# Shaping a nanobody against a HicB-like antitoxin

The target is a HicB-like antitoxin domain-containing protein from Cyanobacteriota, possibly just one domain of it.

Target sequence: MNYRYSLLIQWSEEDKLYLVTLPEFAQLAMQPCSYGHSYEEAIANAQEAIAGYLEYCQEEGLTPPSPSSVAA

Starting nanobody, numbered sequentially along the chain: DVQLVESGGGLVQPGGSLRLSCVASGFTFSDYHMGWVRQAPGKGLEWVSEIWEIGITFYADSVKGRFAISRDNAKNTLYLQMNRLKPEDTAVYYCARGEKYNFLMKYAGQGTQVTVSS

In silico complex, binder last:
């Protein structure tokens, strides 16, 4: 699935892993919301989190956040 | 049947401390993210802190450095140590279970009242 939501992936020296933040979803869920031991794993987990948030929105009748636009 | 039972709230003076507990049952506690949210009088829910199944912790800016979240997986218990309490911390505090990659507030307890007043 190709989503258009933003991903922020940051190395945590304290935890020795990559933390995932989904900025558009910060009003719906705590961020960071996921992690990975590599960029690839973090991206895969981010996509699973997005799918979960969208499913929650549908189940609860909530409008999901709009993806952010890149400013010119 | 997921159950979360909060305790440890009370009345405390500014600058004081309280330790909240949340006893969990009905699920494999060690597999889940856990957290605390609070609701001040007349306000919406505010995220306070989260601890992941792998032990990583997060805090809202308003409590960072004053509150410490912890868990004891052997006792199925989540804790929140609250130090240097302020009147702004007055709220009902709810223990919540998160889903992996999902919202924390899917399952929450009955709450415990914390009142910080002179």
């Amino acid at each position: 699935m190709n989503y258009r939501y933003s991903l922020l992936i940051q190395w945590s020296e304290e935890d020795k892993l990559y933390l995932v933040t989904l900025p558009e979803f910060a009003q719906l869920a705590m961020q960071p919301c996921s992690y990975g031991h590599s960029y690839e794993e973090a991206i895969a987990n981010a996509q699973e989190a997005i799918a979960g948030y969208l499913e929650y929105c549908q189940e609860e009748g909530l409008t999901p956040p709009s993806p952010s636009s890149v400013a010119a | 049947d997921v159950q979360l039972v909060e305790s440890g709230g009370g009345l405390v003076q500014p600058g004081g401390s309280l330790r909240l507990s949340c006893v969990a049952s009905g699920f494999t506690f060690s597999d889940y993210h856990m957290g605390w949210v609070r609701q001040a009088p007349g306000k919406g829910l505010e995220w306070v802190s989260e601890i992941w199944e792998i032990g990583i912790t997060f805090y809202a800016d308003s409590v960072k450095g004053r509150f410490a979240i912890s868990r004891d997986n052997a006792k199925n218990t989540l804790y929140l140590q609250m130090n240097r309490l302020k009147p702004e911390d007055t709220a009902v505090y709810y223990c919540a279970r998160g889903e992996k990659y999902n919202f924390l507030m899917k399952y929450a307890g009955q709450g415990t009242q914390v009142t910080v007043s002179s």

Every structure and binding change here is computed rather than measured, reflecting how a model judges each variant's interface.

## Step 1: F58I/Y101R

We begin with F58I/Y101R, and predicted affinity increases. The binder's Tyr101 lay against target Asn45, Glu48 and Ala49, hydrogen-bonding to Asn45; Arg101 instead forms a salt bridge with Glu48. At binder position 58, isoleucine keeps target Pro32 and trades Leu19 for Met30. The charge pair is a plausible cause, though this step cannot separate the substitutions. Both enter the parent sequence, the best design so far, on which we build.

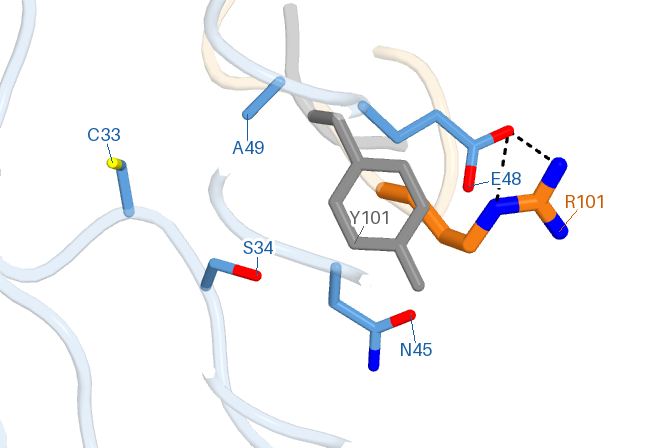
Y101R, with the old side chain gray, the new one orange, and target Cys33, Ser34, Asn45, Glu48 and Ala49 blue. Only one of the repeated predictions is pictured each time, with dashes for its possible hydrogen bonds; the description keeps to bonds found in a majority of the models.

## Step 2: E50N/I54W

With E50N/I54W, the design ranks far lower. In the parent sequence, binder Glu50 rests on target Met30, and binder Ile54 on target Tyr35. The model cannot place the variant reliably, so we have no new contacts to read. Tryptophan may be too bulky, but either substitution could be responsible, and we keep neither.

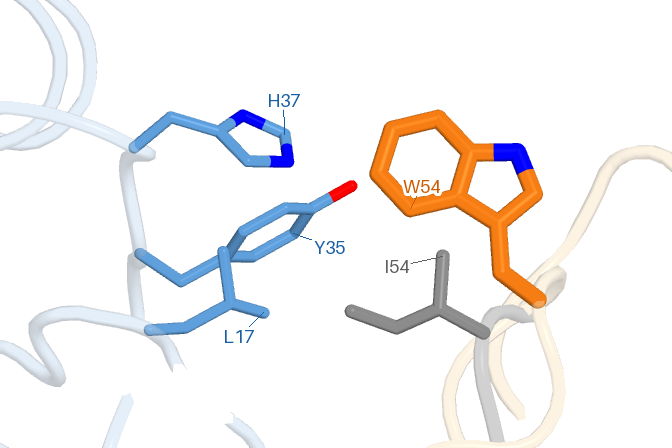
I54W beside target Leu17, Tyr35 and His37.

## Step 3: I58F

Next, I58F restores the original phenylalanine, and the ranking hardly moves. Both side chains touch target Met30 and Pro32, so this loop seems to accept either hydrophobic shape. That points to Arg101 as the likelier source of the gain in step 1. Ile58 stays.

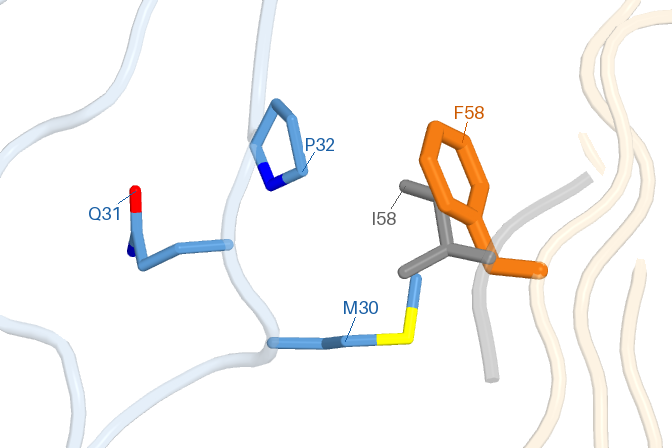
I58F next to target Met30, Gln31 and Pro32.

## Step 4: R101K/F103V

R101K/F103V leaves predicted affinity about the same. Binder Lys101 gives up the salt bridge to target Glu48 and only grazes Cys33 through Tyr35, plus Asn45. Binder Phe103 lay against target Cys33, Ala49 and Tyr53, whereas valine finds no lasting partner. The contacts do not explain why these losses cost so little. The parent sequence is unchanged.

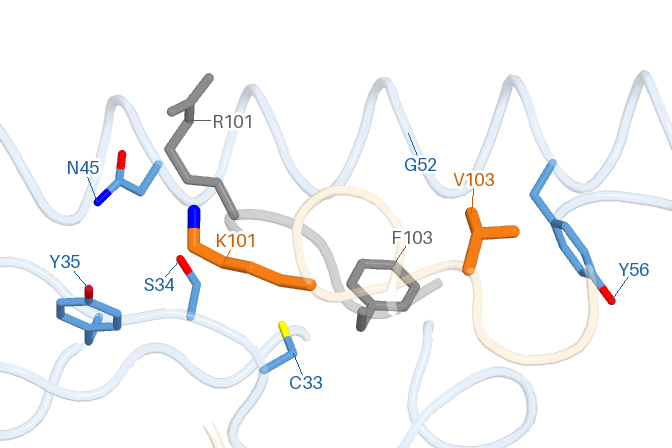
R101K/F103V, with the old binder overlaid on the new pose, near target Cys33, Ser34, Tyr35, Asn45, Gly52 and Tyr56.

## Step 5: W52F

Now take W52F alone: the modelled interface improves. The binder's tryptophan spread across target Leu19 and Pro32 through Tyr35, while phenylalanine touches just Ser34 and Tyr35. Meanwhile, binder Ile56 gains contact with target Leu19 and Tyr35. Perhaps the smaller ring lets its neighbor settle against these strands. We carry Phe52 forward.

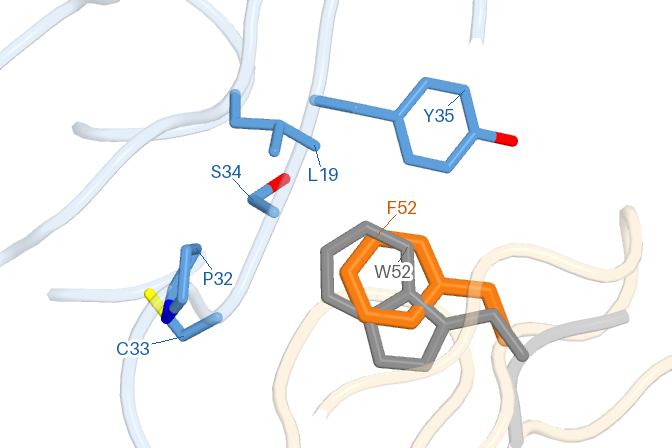
W52F among target Leu19, Pro32, Cys33, Ser34 and Tyr35.

## Step 6: I58L/R101Y

The I58L/R101Y variant is predicted to bind worse. Binder Leu58 keeps target Pro32 but loses Met30. Binder Tyr101 merely brushes target Tyr53, and the Glu48 salt bridge is gone. Nearby, binder Phe103 leaves target Cys33, and binder Leu104 leaves target Tyr53. Losing the charge pair may loosen this binder loop, although the leucine could contribute. Both substitutions are dropped.

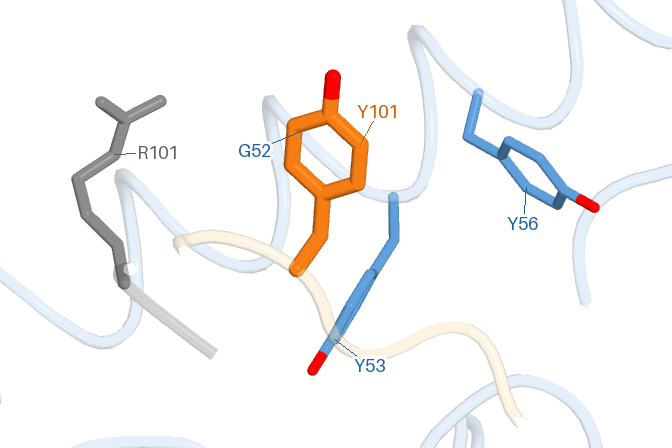
R101Y, with the old binder superimposed on the new pose, alongside target Gly52, Tyr53 and Tyr56.

## Step 7: N102D

With N102D, predicted affinity decreases. Binder Asn102 sat against target Ala49 and Tyr53; aspartate makes only glancing contact with Ala29 and Tyr53. Binder residues 101, 103 and 104 lose contacts too. Since aspartate is nearly the same shape as asparagine, charge is the natural suspect: a carboxylate is costly to bury, and target Glu48 may repel it. We keep Asn102.

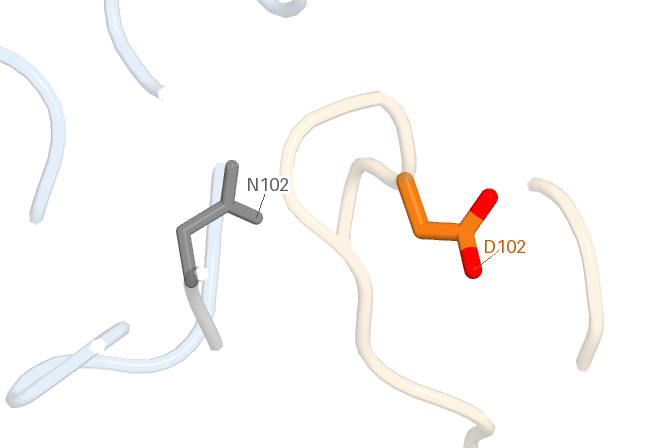
N102D, with the old binder laid over the new pose and no target residue near enough to draw.

## Step 8: R101Y/N102Y

R101Y/N102Y ranks roughly level with the parent sequence. Binder Tyr101 touches target Asn45 and replaces the Glu48 salt bridge with a hydrogen bond. Binder Tyr102 keeps target Tyr53 and exchanges Ala49 for Gly52, while binder Phe103 loses target Cys33. There appears to be room for a ring at 102, though a gain and a loss could be cancelling. Neither substitution is adopted.

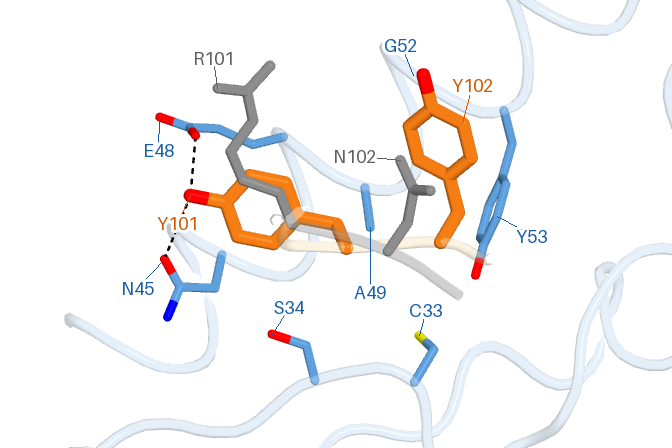
R101Y/N102Y with target residues including Asn45, Glu48, Ala49, Gly52 and Tyr53.

## Step 9: I56R/R101K

Under I56R/R101K, the modelled interface deteriorates. Binder Arg56 gains a salt bridge to target Asp15 but loses isoleucine's contacts with Leu17 and Tyr35. Binder Lys101 scarcely reaches target Glu48. The binder's Trp47 adds a hydrogen bond to the target's Leu28 backbone, yet its Phe52 and Ile54 slip off target Ser34 and Tyr35, respectively. The new polar bonds apparently cannot repay these losses, and the parent sequence stands.

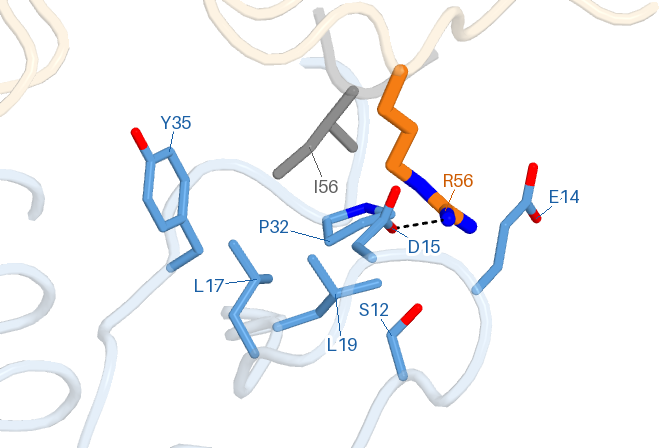
I56R amid target residues including Asp15, Leu17, Leu19 and Tyr35.

## Step 10: I54V/N102E

I54V/N102E is less likely to bind, by the model. Binder Val54 still touches target Tyr35, as isoleucine did. Binder Glu102, however, loses asparagine's hold on target Ala49 and Tyr53, and binder Arg101 no longer lies against target Glu48. We cannot clear the valine, but the echo of step 7 suggests that acids suit position 102 poorly. We discard the pair.

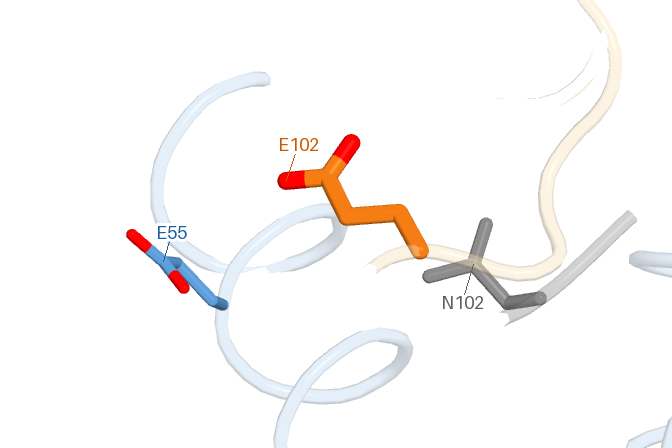
N102E, with the old binder placed on the new pose, and target Glu55.

## Step 11: N102F/L104F

N102F/L104F is predicted to bind better. Binder Phe102 extends asparagine's footprint from target Ala49 and Tyr53 to Glu48 and Gly52. Alanine and glycine leave a shallow patch on a helix, which plausibly suits a flat ring. Binder Phe104 retains target Tyr53 and Tyr56 but loses Leu28.

Between them, binder Phe103 shifts its packing from target Cys33 to Met30, and its backbone hydrogen-bonds to the target's Cys33 backbone and to Tyr53. Binder Arg101 stops leaning on target Glu48. The whole loop seems to reseat, so we credit the pair, and both join the parent sequence.

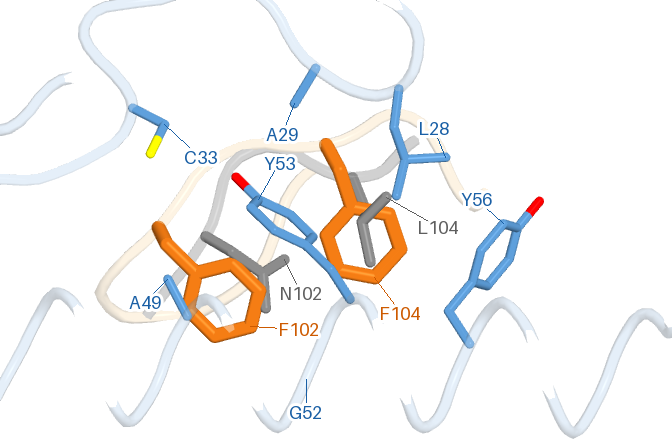
N102F/L104F with target Leu28, Ala29, Cys33, Ala49, Gly52, Tyr53 and Tyr56.

## Step 12: I56H/F102L

For I56H/F102L, the ranking falls. Binder His56 hydrogen-bonds to target Asp15 but, like arginine earlier, gives up Leu17 and Tyr35. Binder Leu102 covers only target Ala49 and Gly52, and binder Phe103 moves from target Met30 back to Cys33. Each substitution reduces packing, so either might explain the decline. We retain Ile56 and Phe102.

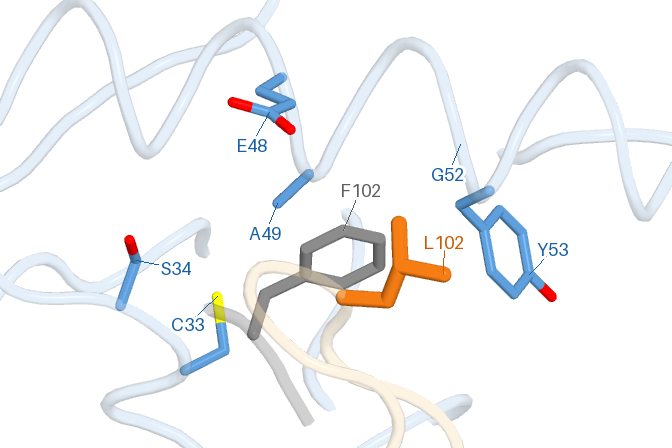
F102L near target Cys33, Ser34, Glu48, Ala49, Gly52 and Tyr53.

## Step 13: E50M

The single substitution E50M lowers predicted affinity. Methionine touches target Met30 just as glutamate did, so the visible changes lie elsewhere. Binder Phe103 leaves target Met30 for Leu22, Phe25 and Ala29; binder Phe102 loses target Tyr53; and a backbone hydrogen bond between binder Arg101 and target Ser34 disappears. Glu50 may help position that binder loop, and it stays.

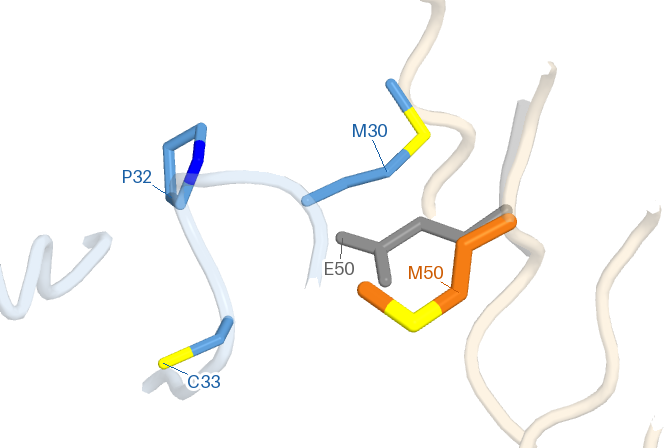
E50M beside target Met30, Pro32 and Cys33.

## Step 14: I54T/I58F

With I54T/I58F, the modelled interface deteriorates sharply. Binder Thr54 almost loses target Tyr35, and binder Phe58 swaps target Met30 for Leu19. The binder's Phe52, Ile56 and Arg101 also lose contacts along the target strand from Cys33 to Tyr35. Because I58F was neutral in step 3, suspicion falls on putting polar threonine against an aromatic ring. That comparison used a different parent sequence, however, so doubt remains. Neither substitution is kept.

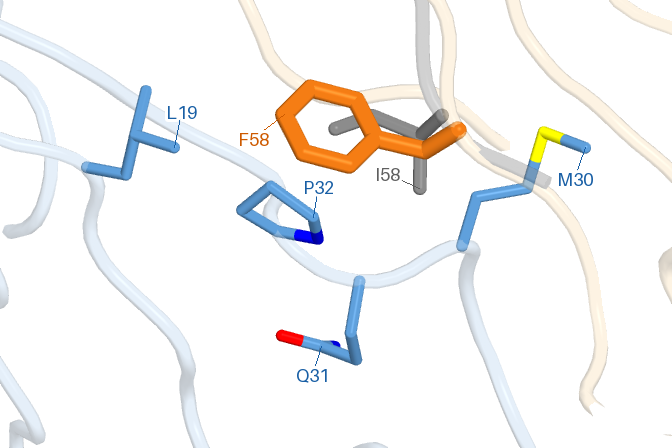
I58F with target Leu19, Met30, Gln31 and Pro32.

## Step 15: F52W/I56V

F52W/I56V is predicted to bind far worse. Binder Trp52 reaches target Leu19 and Pro32 again, while binder Val56 keeps only target Asp15, losing Leu17, Leu19 and Tyr35. Binder Glu53, Arg101 and Phe103 lose contacts with target Tyr35, Ser34 and Met30, respectively. As step 5 suggested, the larger ring may gain ground at its neighbors' expense, though valine could share the blame. We stay with the parent sequence.

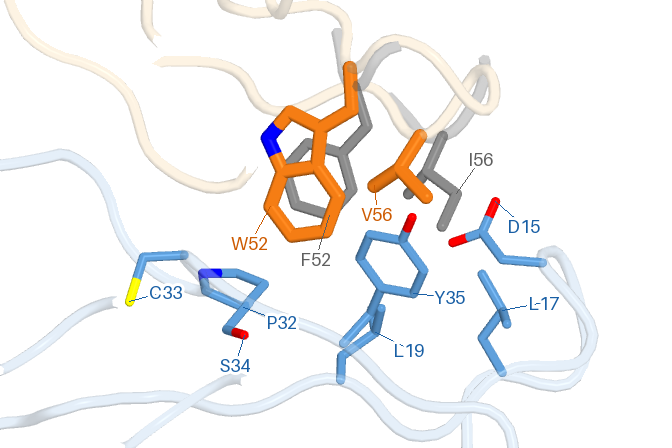
F52W/I56V among target Asp15, Leu17, Leu19 and Pro32 through Tyr35.

## Step 16: F102N/F103Y

Turning to F102N/F103Y, we get a design that ranks lower. Binder Asn102 holds target Tyr53 but surrenders Glu48, Ala49 and Gly52. Binder Tyr103 moves from target Met30 to Ala29, keeping its backbone hydrogen bond to Tyr53 but losing the one to Cys33. Binder Arg101 regains target Glu48, apparently without making up the difference. This fits a useful role for the two phenylalanines without separating them, and both remain.

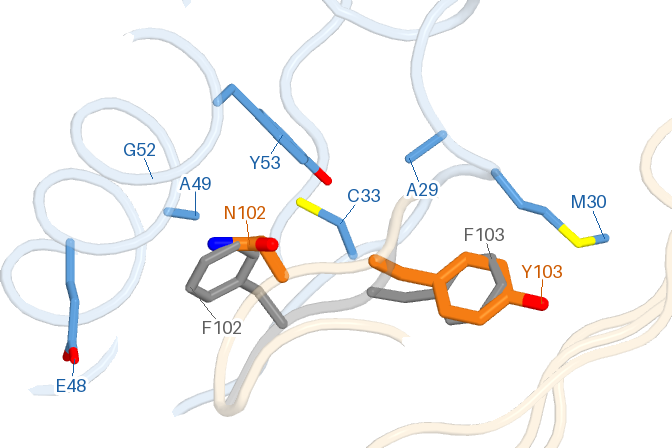
F102N/F103Y with target Ala29, Met30, Cys33, Glu48, Ala49, Gly52 and Tyr53.

## Step 17: I56V/K106R

I56V/K106R makes the nanobody more likely to bind, by the model. Binder Lys106 only skimmed target Glu59; arginine forms a salt bridge with it and lies against target Tyr56. Binder Val56 again keeps only target Asp15, and backbone hydrogen bonds at binder Arg101 and Phe103 are lost. Since the new contacts belong to arginine, it is the likelier contributor. Both substitutions pass into the parent sequence.

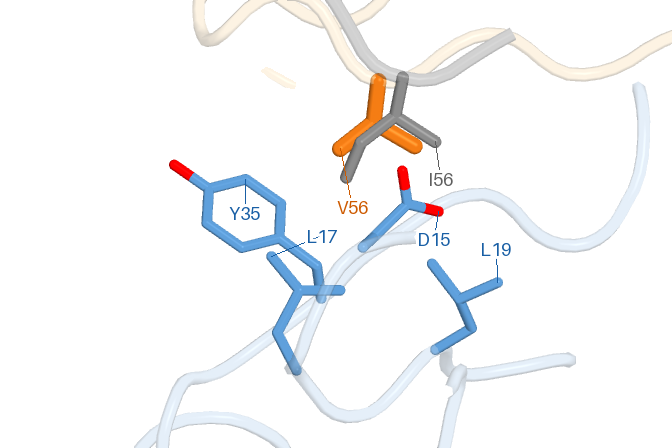
I56V near target Asp15, Leu17, Leu19 and Tyr35.

## Step 18: R106K

R106K puts the lysine back, and predicted affinity decreases. The salt bridge to target Glu59 and the contact with target Tyr56 vanish, and binder Phe104 loses target Ala29. Contacts regained by binder Ile58, Arg101 and Phe102 do not compensate. Here position 106 is isolated, and positive charge alone seems insufficient: arginine's longer reach and flat guanidinium group may let it engage acid and ring together. Arg106 stays.

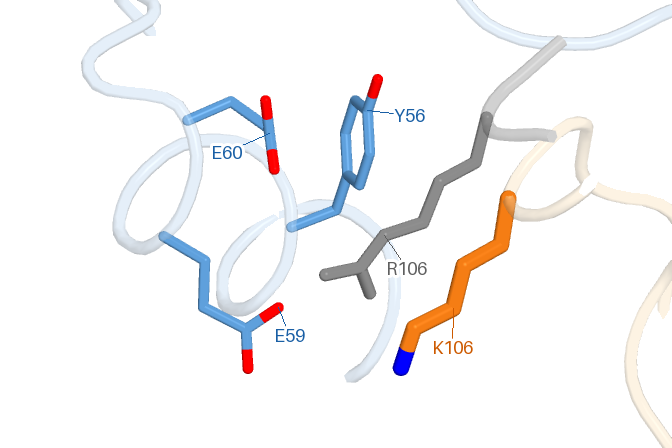
R106K beside target Tyr56, Glu59 and Glu60.

## The outcome: W52F/I56V/F58I/Y101R/N102F/L104F/K106R

The best design is the one from step 17. It ranks far higher than the starting nanobody, and the model is confident in its interface.

Final sequence: DVQLVESGGGLVQPGGSLRLSCVASGFTFSDYHMGWVRQAPGKGLEWVSEIFEIGVTIYADSVKGRFAISRDNAKNTLYLQMNRLKPEDTAVYYCARGEKRFFFMRYAGQGTQVTVSS

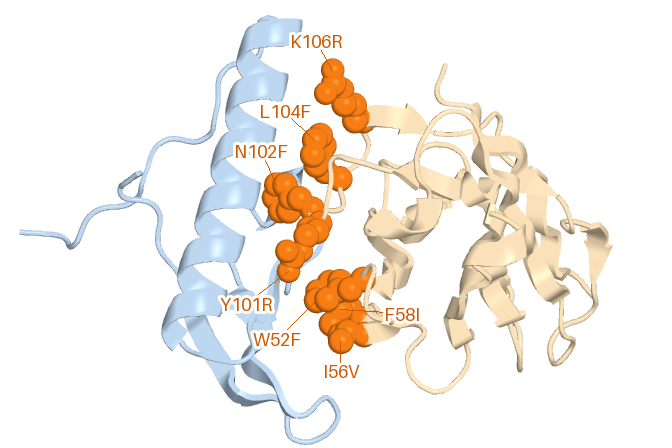
The whole final complex, with the target pale blue, the binder pale orange, and side chains that differ from the start as orange spheres.

So what does this target want? Along its Cys33 to Tyr35 strand, the predictions favor moderately sized hydrophobic side chains: phenylalanine over tryptophan at binder position 52, and probably isoleucine at 54. Binder Glu53 and Arg101 add hydrogen bonds to target Tyr35. That arginine's early salt bridge is absent from the final model, so it appears dispensable.

Around the target's Met30 loop, the modelled interface rests on binder Trp47, Glu50, Ile58 and Phe103. Along the target helix from Ala49 to Glu59, the predictions favor phenylalanines at binder positions 102 and 104, taken together, and arginine over lysine at 106.

They disfavor acids at binder position 102 and methionine at 50. Less certainly, because these came in pairs, they disfavor threonine or tryptophan at 54, and arginine or histidine at 56, where a small valine touching target Asp15 suffices in the best design.